# Reviewing an antibody Fv against a DUF960 domain-containing protein

A helical tryptophan, the only one in the target sequence, marks the site under review. The target is a DUF960 domain-containing protein from Mycoplasmatota, possibly one domain of it. All structures and binding outcomes here are computational predictions, and none comes from an assay.

Target: MMKHKCTFSRSTRYLTRGISETVPLEIQIFMWSEIDKVVVAEQVDYLQVFEFKVKENHIEIEHRQEDPAYKKVHKVKKLNDYISLDQIKVFVIDDIDHSTMLLSSEY

Starting Fv: VH: EVQLVESGGGVVQPGRSLRLSCAASGFTFSKRGMHWVRQAPGRGLEWVAVISKDGSEKHYVDSVKGRFTISRDNSKNTLYLQMNSLRAEDTAVYFCASQLQYNPYYLYYWGQGTLVTVSS VL: DIQMTQSPSSLSASVGDRVTITCRASQSVEYLLNWYQQKPGKAPNLLIFAIFLHLSGVPSRFSGSGSGTEFTLTISSLQPEDFAAYYCLQSLGYPWTFGQGTRLEIK

A model of the two together, with the target as the first chain:
Amino acid sequence: MMKHKCTFSRSTRYLTRGISETVPLEIQIFMWSEIDKVVVAEQVDYLQVFEFKVKENHIEIEHRQEDPAYKKVHKVKKLNDYISLDQIKVFVIDDIDHSTMLLSSEY
Amino acid sequence: EVQLVESGGGVVQPGRSLRLSCAASGFTFSKRGMHWVRQAPGRGLEWVAVISKDGSEKHYVDSVKGRFTISRDNSKNTLYLQMNSLRAEDTAVYFCASQLQYNPYYLYYWGQGTLVTVSS
Amino acid sequence: DIQMTQSPSSLSASVGDRVTITCRASQSVEYLLNWYQQKPGKAPNLLIFAIFLHLSGVPSRFSGSGSGTEFTLTISSLQPEDFAAYYCLQSLGYPWTFGQGTRLEIK
Repeated sequence: MMKHKCTFSRSTRYLTRGISETVPLEIQIFMWSEIDKVVVAEQVDYLQVFEFKVKENHIEIEHRQEDPAYKKVHKVKKLNDYISLDQIKVFVIDDIDHSTMLLSSEY
Repeated sequence: EVQLVESGGGVVQPGRSLRLSCAASGFTFSKRGMHWVRQAPGRGLEWVAVISKDGSEKHYVDSVKGRFTISRDNSKNTLYLQMNSLRAEDTAVYFCASQLQYNPYYLYYWGQGTLVTVSS
Repeated sequence: DIQMTQSPSSLSASVGDRVTITCRASQSVEYLLNWYQQKPGKAPNLLIFAIFLHLSGVPSRFSGSGSGTEFTLTISSLQPEDFAAYYCLQSLGYPWTFGQGTRLEIK
């Protein structure tokens, strides 16, 4: 049986209410663009994880997946609205005909 | 359940004033920018005004500047639109709408609208 | 002011048809382009934001695309409940501006 090929198709990307309420739009777009890079490289897991830590002058965004193993940490300029992101974990899950970005607390 | 309920619409003569209210419930009102959008009968949507969550920043469409004032009372969870020097072209259904706390780029919650008719 | 020109102004189509609605901006609106559906006598509902992102509950037959100044909303297979008015909205700059709207009617 062939494994499902994860595409995270741009035409069927969904967000939960929790994401809409908590994550600034530019950060949502950033996360989707980082997934696009992994999809283009054809080394993509169906589960993408983003974890946020707010620091004094910036935020750290860790993007990771389990198989194949991948981790990259980004430093992004901190804005006032980004305080909501501290200690938040975001999942993006490819479910064949669509993908969904959600808070780990919504899983 | 989030609700936005407009009131204060009615029929008035040109040159008169009306004050619209929008009562909010089901979310933290004081953390959200609020907007008024209007729709003339049989016509499209027109953005009218916005007020920031703390009331410090306000913007208006040019056609209402100097005549309309948007305001809010966060202790009462209420948005207002004071409409002075009303004109026939102000005739519309007026909707209040809310941004999200951390996403101020679209109108997520909407009221049902209240009709303002300006005619002699 | 950023002007949004929406076309067509009205459209007749049958259940099952594919339809496309276009908005053009007088200057770049970046990714701050949103699509609303409005049924008669009701408030608008947000369908698509940031050009192509879906809220939970929006049918997958709706898709958005475009960039900068030209944007499209596509309904891949019309359903009876899709006959409504559709508006694009730019939210890059004040005053925010809607397109003129597209009334989609049953043929």

Numbering is sequential along each chain. Binder residues are labelled VH or VL, and each trial is compared with the parent, the best design so far.

At the start, VL CDR-L2 pairs with the backbone of the target's Arg13–Leu15 strand. VH CDR-H3 lies against the target's Arg17–Leu25 stretch of helix and loop.

## VL Leu53Val

Here VL Leu53Val is examined, and predicted binding is greatly diminished. In CDR-L2, leucine packs against target Arg13, Leu15 and Trp32, while valine reaches only Leu15. The shorter side chain probably cannot span this largely nonpolar patch.

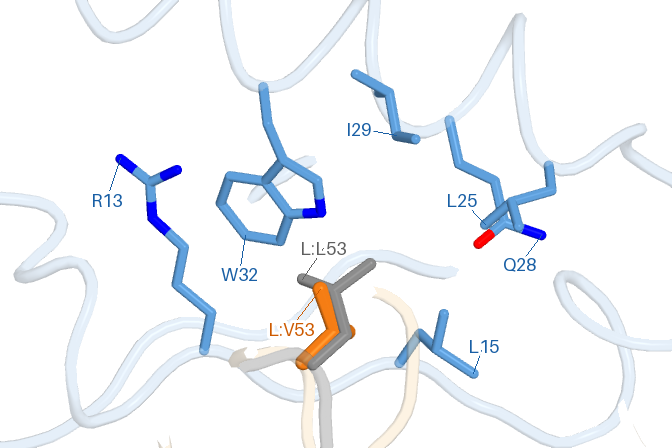
VL Leu53Val near target Arg13, Leu15 and Trp32, with the old side chain gray, the new one orange and the target's residues blue. Only one of the repeated predictions is pictured each time, with dashes for its possible hydrogen bonds; the discussion ignores those that don't recur across predictions.

## VL Leu53Glu

Consider VL Leu53Glu, which worsens predicted binding. Glutamate keeps target Leu15, trades packing on Trp32 for a hydrogen bond and loses Arg13. Despite new packing by VL His54 and Ser63, a carboxylate seems a poor substitute for leucine's hydrocarbon.

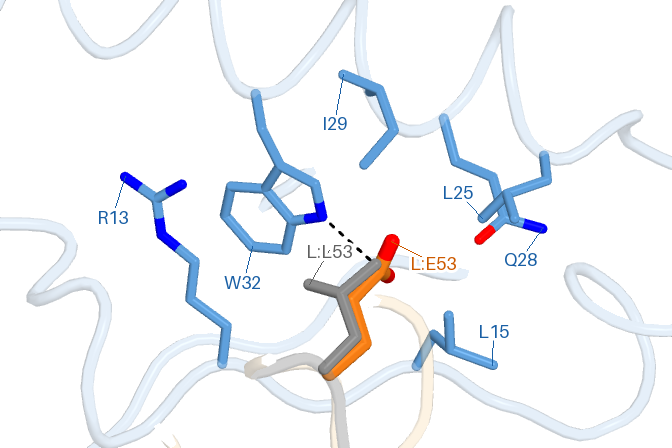
VL Leu53Glu near target Arg13, Leu15 and Trp32.

## VH Tyr102Asn

The VH Tyr102Asn variant roughly keeps its predicted affinity. This CDR-H3 tyrosine rests on target Thr22, Asp81 and Ser84, whereas asparagine hydrogen-bonds to the backbone of Glu21 and Thr22. VH Leu100 and Gln101 gain contact with Glu21 as VH Tyr109 loses it. The ring appears replaceable, and the parent stays.

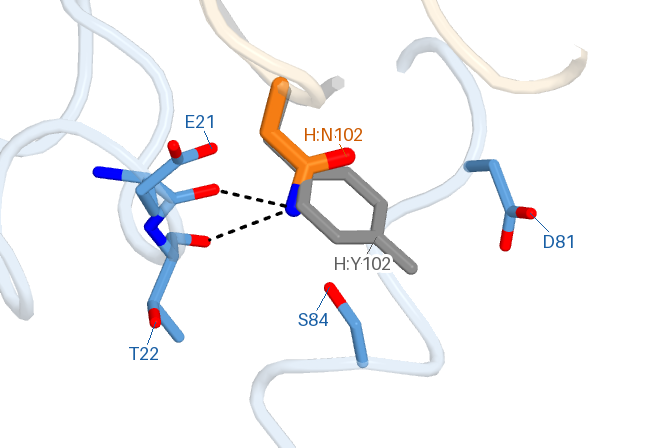
VH Tyr102Asn near target Glu21, Thr22, Asp81 and Ser84.

## VH Tyr108Glu

A quick pass on VH Tyr108Glu suggests it hurts modelled binding. The CDR-H3 tyrosine only grazes target Arg17 and Ser20, while glutamate forms a salt bridge with Arg17. VH Tyr109 loses its hydrogen bond to target Glu21, but that also happens with VH Tyr102Asn, so the contacts do not clearly explain the decline.

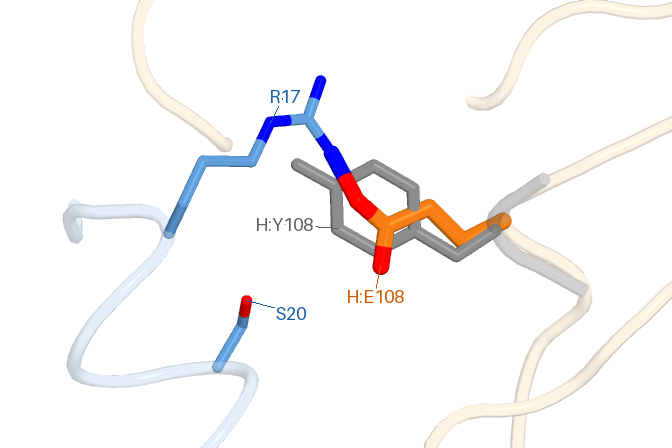
VH Tyr108Glu near target Arg17 and Ser20.

## VH Leu100Thr + Tyr108Glu

Against the parent, VH Leu100Thr + Tyr108Glu is predicted to bind worse. In CDR-H3, threonine keeps leucine's packing on target Ser20, bonds to its backbone and also touches Glu21. Glutamate again pairs with target Arg17 but lies near Glu21, where repulsion may offset the gain. Threonine does not rescue it.

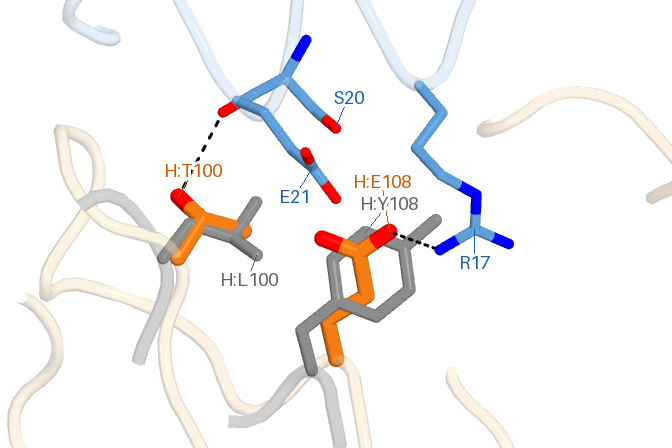
VH Leu100Thr + Tyr108Glu near target Arg17, Ser20 and Glu21.

## VL Phe52Gln

Here VL Phe52Gln is examined, and predicted binding is enhanced. The CDR-L2 phenylalanine leans on target Arg10, while glutamine merely brushes Arg10 and Arg13. No new bond explains the gain, though a flexible polar group may suit this charged edge better than a ring. The variant becomes the parent.

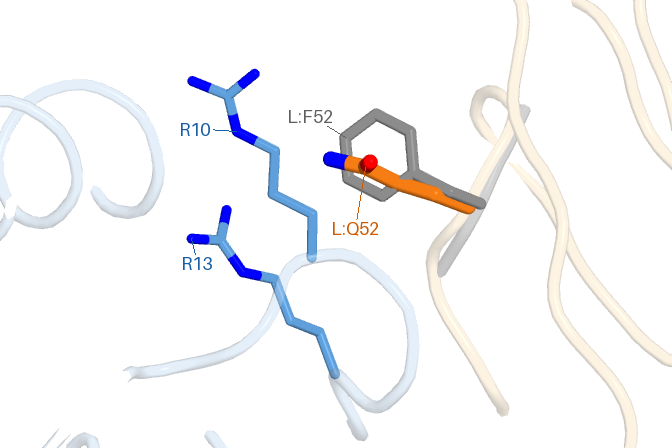
VL Phe52Gln near target Arg10 and Arg13.

## VL Gln52Trp + Leu53Gln

Consider VL Gln52Trp + Leu53Gln, which sharply worsens predicted binding. Tryptophan extends over target Arg10, Arg13 and Trp32. Glutamine at VL 53 keeps target Leu15 and hydrogen-bonds to Gln28 and Trp32, but gives up leucine's packing on Arg13 and Trp32. That echoes the earlier leucine replacements, although either mutation could contribute.

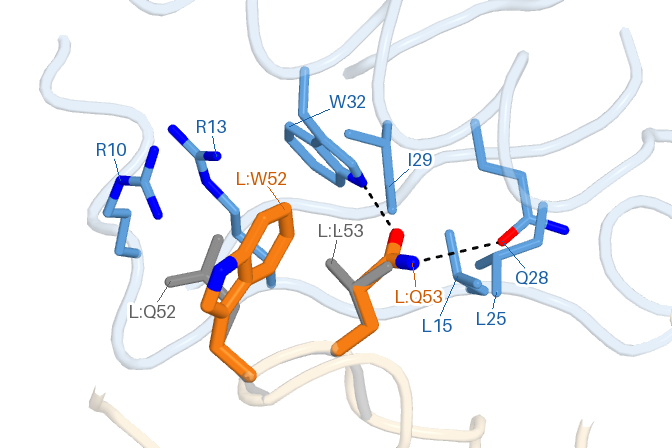
VL Gln52Trp + Leu53Gln near target Arg10, Arg13, Leu15, Gln28 and Trp32.

## VH Tyr106Leu + VL His54Trp

The VH Tyr106Leu + VL His54Trp variant loses much of its predicted affinity. It cannot be placed reliably on the target, so its contacts are unknown. In the parent, the CDR-H3 tyrosine only skims target Ser20, while the CDR-L2 histidine pairs with the backbone of Arg13 and Leu15 and packs on Tyr14. A bulky indole might disrupt that pairing, but this trial does not isolate it.

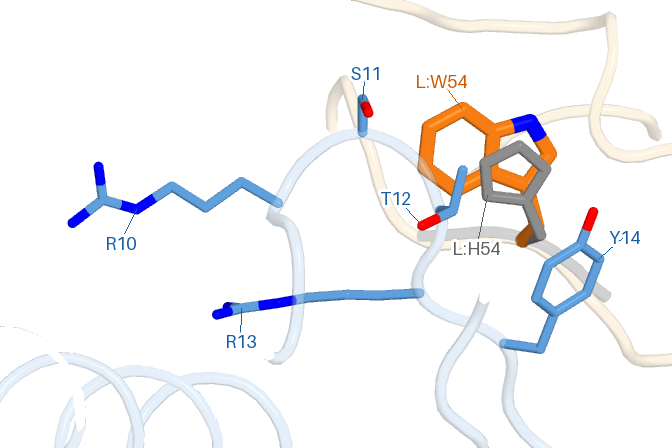
VL His54Trp near target Ser11, Thr12, Arg13 and Tyr14.

## VH Tyr106Phe

On a quick pass, VH Tyr106Phe seems neutral for modelled binding. Removing the hydroxyl ends the faint contact with target Ser20, which appears to contribute little. The parent keeps tyrosine.

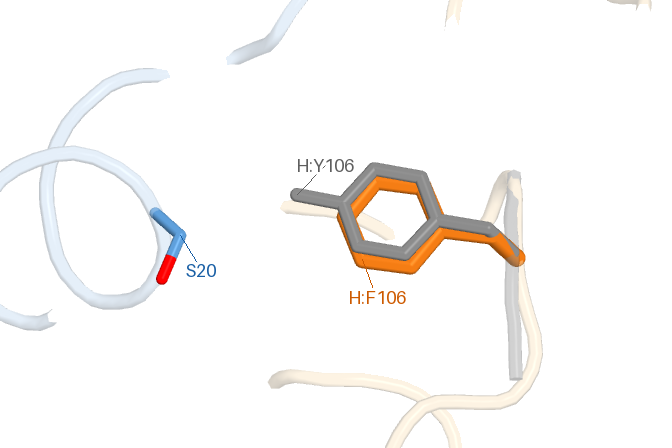
VH Tyr106Phe near target Ser20.

## VL Gln52Trp

Compared with the parent, VL Gln52Trp alone is predicted to bind worse. Where glutamine brushes target Arg10 and Arg13, tryptophan only grazes Arg10, and neighbouring VL Leu53 loses its packing on Arg13. Both aromatic residues tried here trail glutamine. The steeper fall with VL Leu53Gln added suggests that mutation has its own cost.

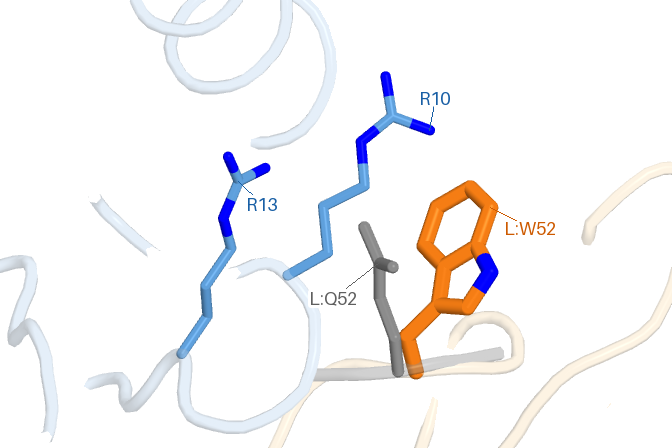
VL Gln52Trp near target Arg10 and Arg13.

## VL Tyr31Lys

Here VL Tyr31Lys is examined, and predicted binding is diminished. The CDR-L1 tyrosine covers target Leu25 and Ile29, while lysine touches only Ile29. A charged, flexible chain is probably a poorer cover for this hydrophobic helix face.

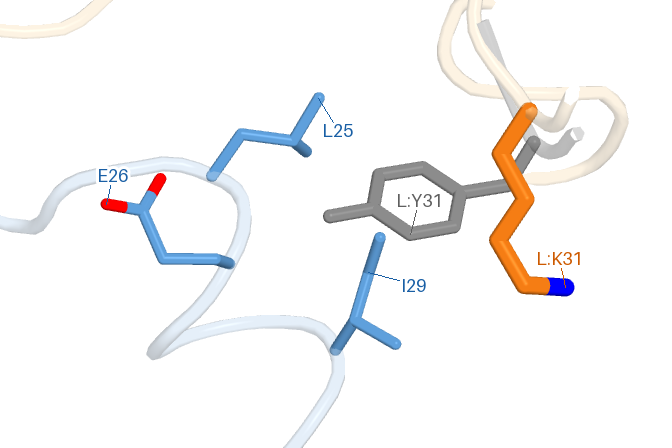
VL Tyr31Lys near target Leu25, Glu26 and Ile29.

## VH Tyr108Asp + VL His54Lys

Consider VH Tyr108Asp + VL His54Lys, which improves predicted binding. Aspartate turns a glancing contact with target Arg17 into a salt bridge. Lysine preserves the backbone pairing with target Arg13 and Leu15 and the packing on Tyr14, though histidine's extra bond to the Arg13 backbone goes. VL Gln52 settles onto target Arg10, and VH Tyr109 loses its bond to Glu21.

Glutamate at VH 108 makes the same salt bridge without benefit, so charge pairing alone is an insufficient explanation. Neither mutation can be credited separately, and both are carried forward.

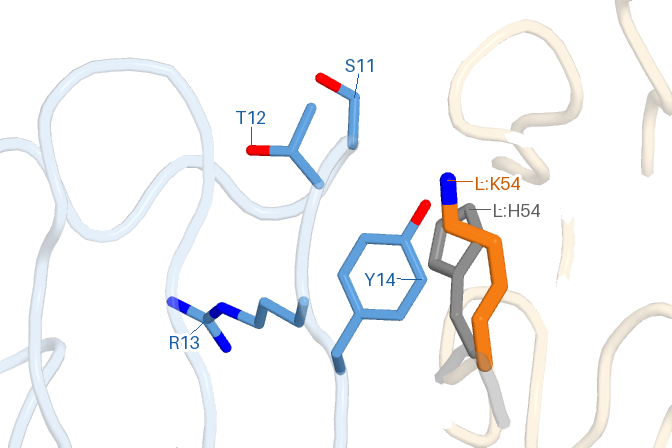
VL His54Lys near target Ser11, Thr12, Arg13 and Tyr14.

## VH Tyr102Ile + VL Ser56Gln

The VH Tyr102Ile + VL Ser56Gln variant gains predicted affinity. Isoleucine keeps tyrosine's contact with target Pro24, leaves Thr22, Asp81 and Ser84, and picks up Glu21. In CDR-L2, glutamine retains the backbone pairing with target Leu15 and exchanges serine's additional bond there for packing on Thr16. Either change may improve the fit, and both enter the parent.

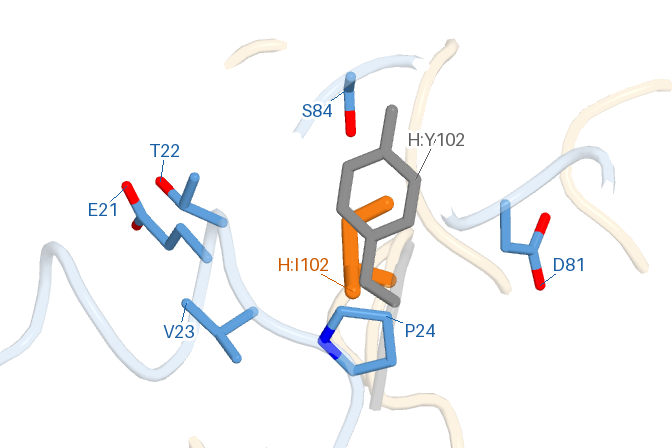
VH Tyr102Ile near target Glu21, Thr22, Pro24, Asp81 and Ser84.

## VH Ile102Lys + VL Leu53Ile

A quick pass on VH Ile102Lys + VL Leu53Ile suggests it badly hurts modelled binding. Lysine keeps target Glu21 and Pro24, adds Thr22, and hydrogen-bonds to Ser84 and the Asp81 backbone. Isoleucine at VL 53 holds only target Leu15, losing Arg13 and Trp32 just as valine does. The resemblance suggests that branching near the backbone fits poorly here, though lysine's share is unknown.

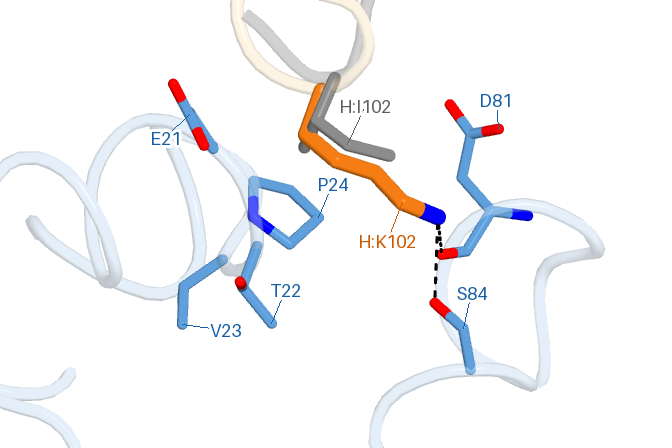
VH Ile102Lys near target Glu21, Thr22, Pro24, Asp81 and Ser84.

## VH Asn103Ser + VL Gln56Ser

Against the parent, VH Asn103Ser + VL Gln56Ser is predicted to bind worse. The CDR-H3 asparagine bonds to the backbone of target Ser20, Val23 and Leu25 and packs on Pro24 and Leu25. Serine retains only the Leu25 contacts, probably for lack of reach. The VL reversion restores serine's bond to target Leu15 but gives up Thr16, so either change could matter.

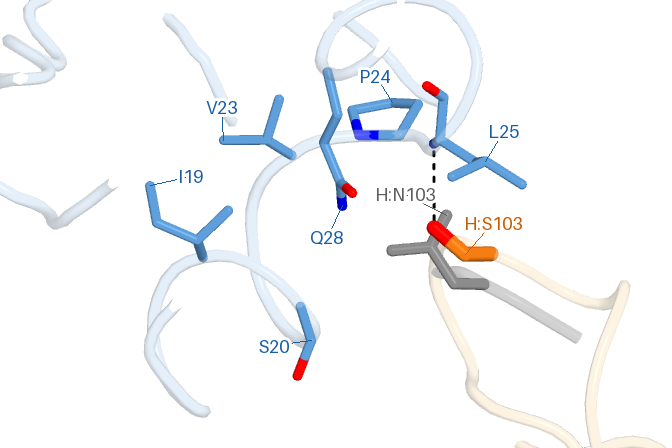
VH Asn103Ser near target Ser20, Val23, Pro24 and Leu25.

## VL Lys54Asp + Leu55Ala

Here VL Lys54Asp + Leu55Ala is examined, and predicted binding is greatly diminished, with no dependable bound arrangement. In the parent, lysine pairs with the target strand, packs on Tyr14 and bonds to the Ser11 backbone, while leucine lies against Leu15 and Arg17. Reversing the charge and trimming the hydrophobic neighbour could each unsettle CDR-L2.

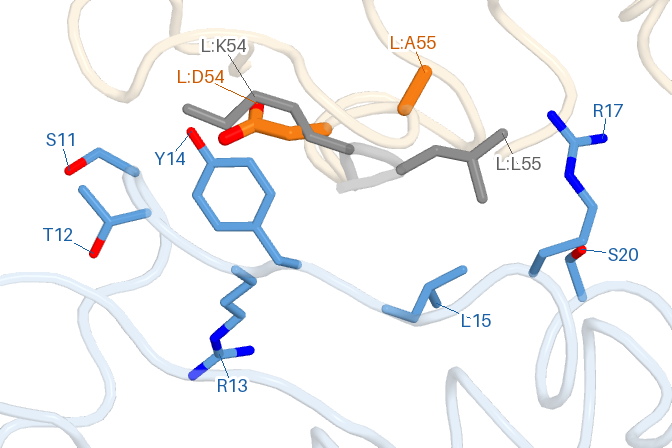
VL Lys54Asp + Leu55Ala, laid onto the parent's pose, near target Ser11, Tyr14, Leu15 and Arg17.

## VH Asn103Asp + VL Lys54Leu

Consider VH Asn103Asp + VL Lys54Leu, which sharply worsens predicted binding. Aspartate still packs on target Pro24 and Leu25 and bonds to the Leu25 backbone, but loses Ser20 and Val23. Unlike asparagine, it cannot donate side-chain hydrogen bonds to backbone carbonyls. Leucine keeps the strand pairing and packs along target Thr12–Tyr14, but the Ser11 bond goes, and VL Leu53 loses target Arg13. Both mutations are plausible causes.

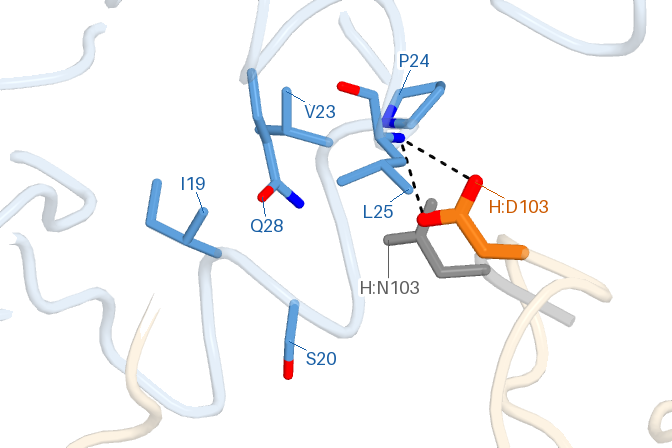
VH Asn103Asp near target Ser20, Val23, Pro24 and Leu25.

## VH Arg32Asp + VL Tyr31His

The VH Arg32Asp + VL Tyr31His variant roughly keeps its predicted affinity. The CDR-H1 arginine pairs with target Glu21 but sits near the like-charged Arg17, and aspartate makes no lasting contact. Histidine keeps target Ile29, but both it and VL Phe49 leave Leu25, while VH Tyr109 gains a bond to Arg17. Gains and losses may cancel, and the parent stays.

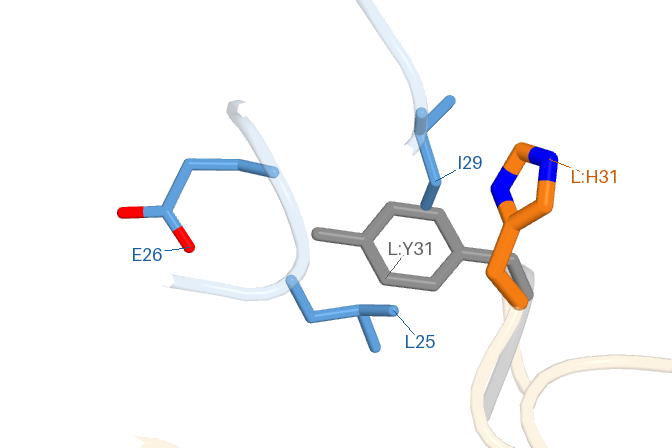
VL Tyr31His near target Leu25, Glu26 and Ile29.

## What this target wants from a binder

The best design carries VH Tyr102Ile + Tyr108Asp and VL Phe52Gln + His54Lys + Ser56Gln. It is predicted to bind far better than the starting Fv, with a confidently modelled interface.

Final Fv: VH: EVQLVESGGGVVQPGRSLRLSCAASGFTFSKRGMHWVRQAPGRGLEWVAVISKDGSEKHYVDSVKGRFTISRDNSKNTLYLQMNSLRAEDTAVYFCASQLQINPYYLDYWGQGTLVTVSS VL: DIQMTQSPSSLSASVGDRVTITCRASQSVEYLLNWYQQKPGKAPNLLIFAIQLKLQGVPSRFSGSGSGTEFTLTISSLQPEDFAAYYCLQSLGYPWTFGQGTRLEIK

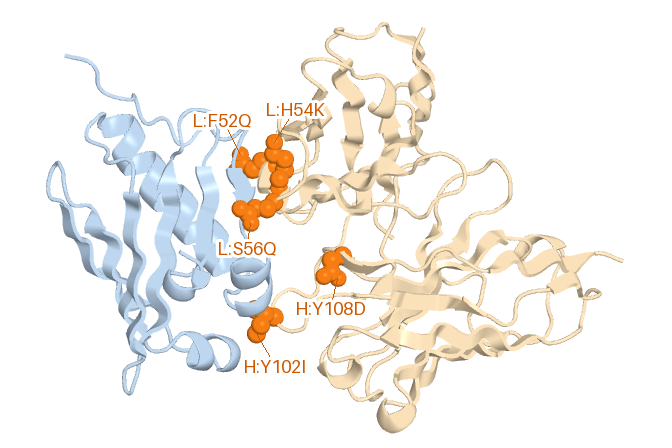
The final complex, with the target pale blue, the binder pale orange and side chains that differ from the start shown as orange spheres.

The predictions most clearly favor leucine at VL 53, spanning target Arg13, Leu15 and Trp32. Every variant with a shorter, beta-branched or polar replacement fares worse. Beside it, they favor glutamine over aromatic rings at VL 52.

They also favor preserving the backbone pairing of VL 54 and 56 with the target strand. Lysine and glutamine fill these positions, with VL Leu55 between them, while variants with tryptophan, aspartate or leucine at VL 54 fall sharply. All of this evidence comes from paired mutations.

With the same caveat, the predictions favor asparagine at VH 103 to bond with the target backbone around Ser20–Leu25, and aspartate at VH 108 facing Arg17, where glutamate alone is unfavorable. VH 102 looks more tolerant, with isoleucine in the best design. Over target Leu25 and Ile29, tyrosine at VL 31 is preferred to lysine. Overall, the predictions discourage giving up well-fitted hydrophobic packing or backbone bonds merely to add a polar contact.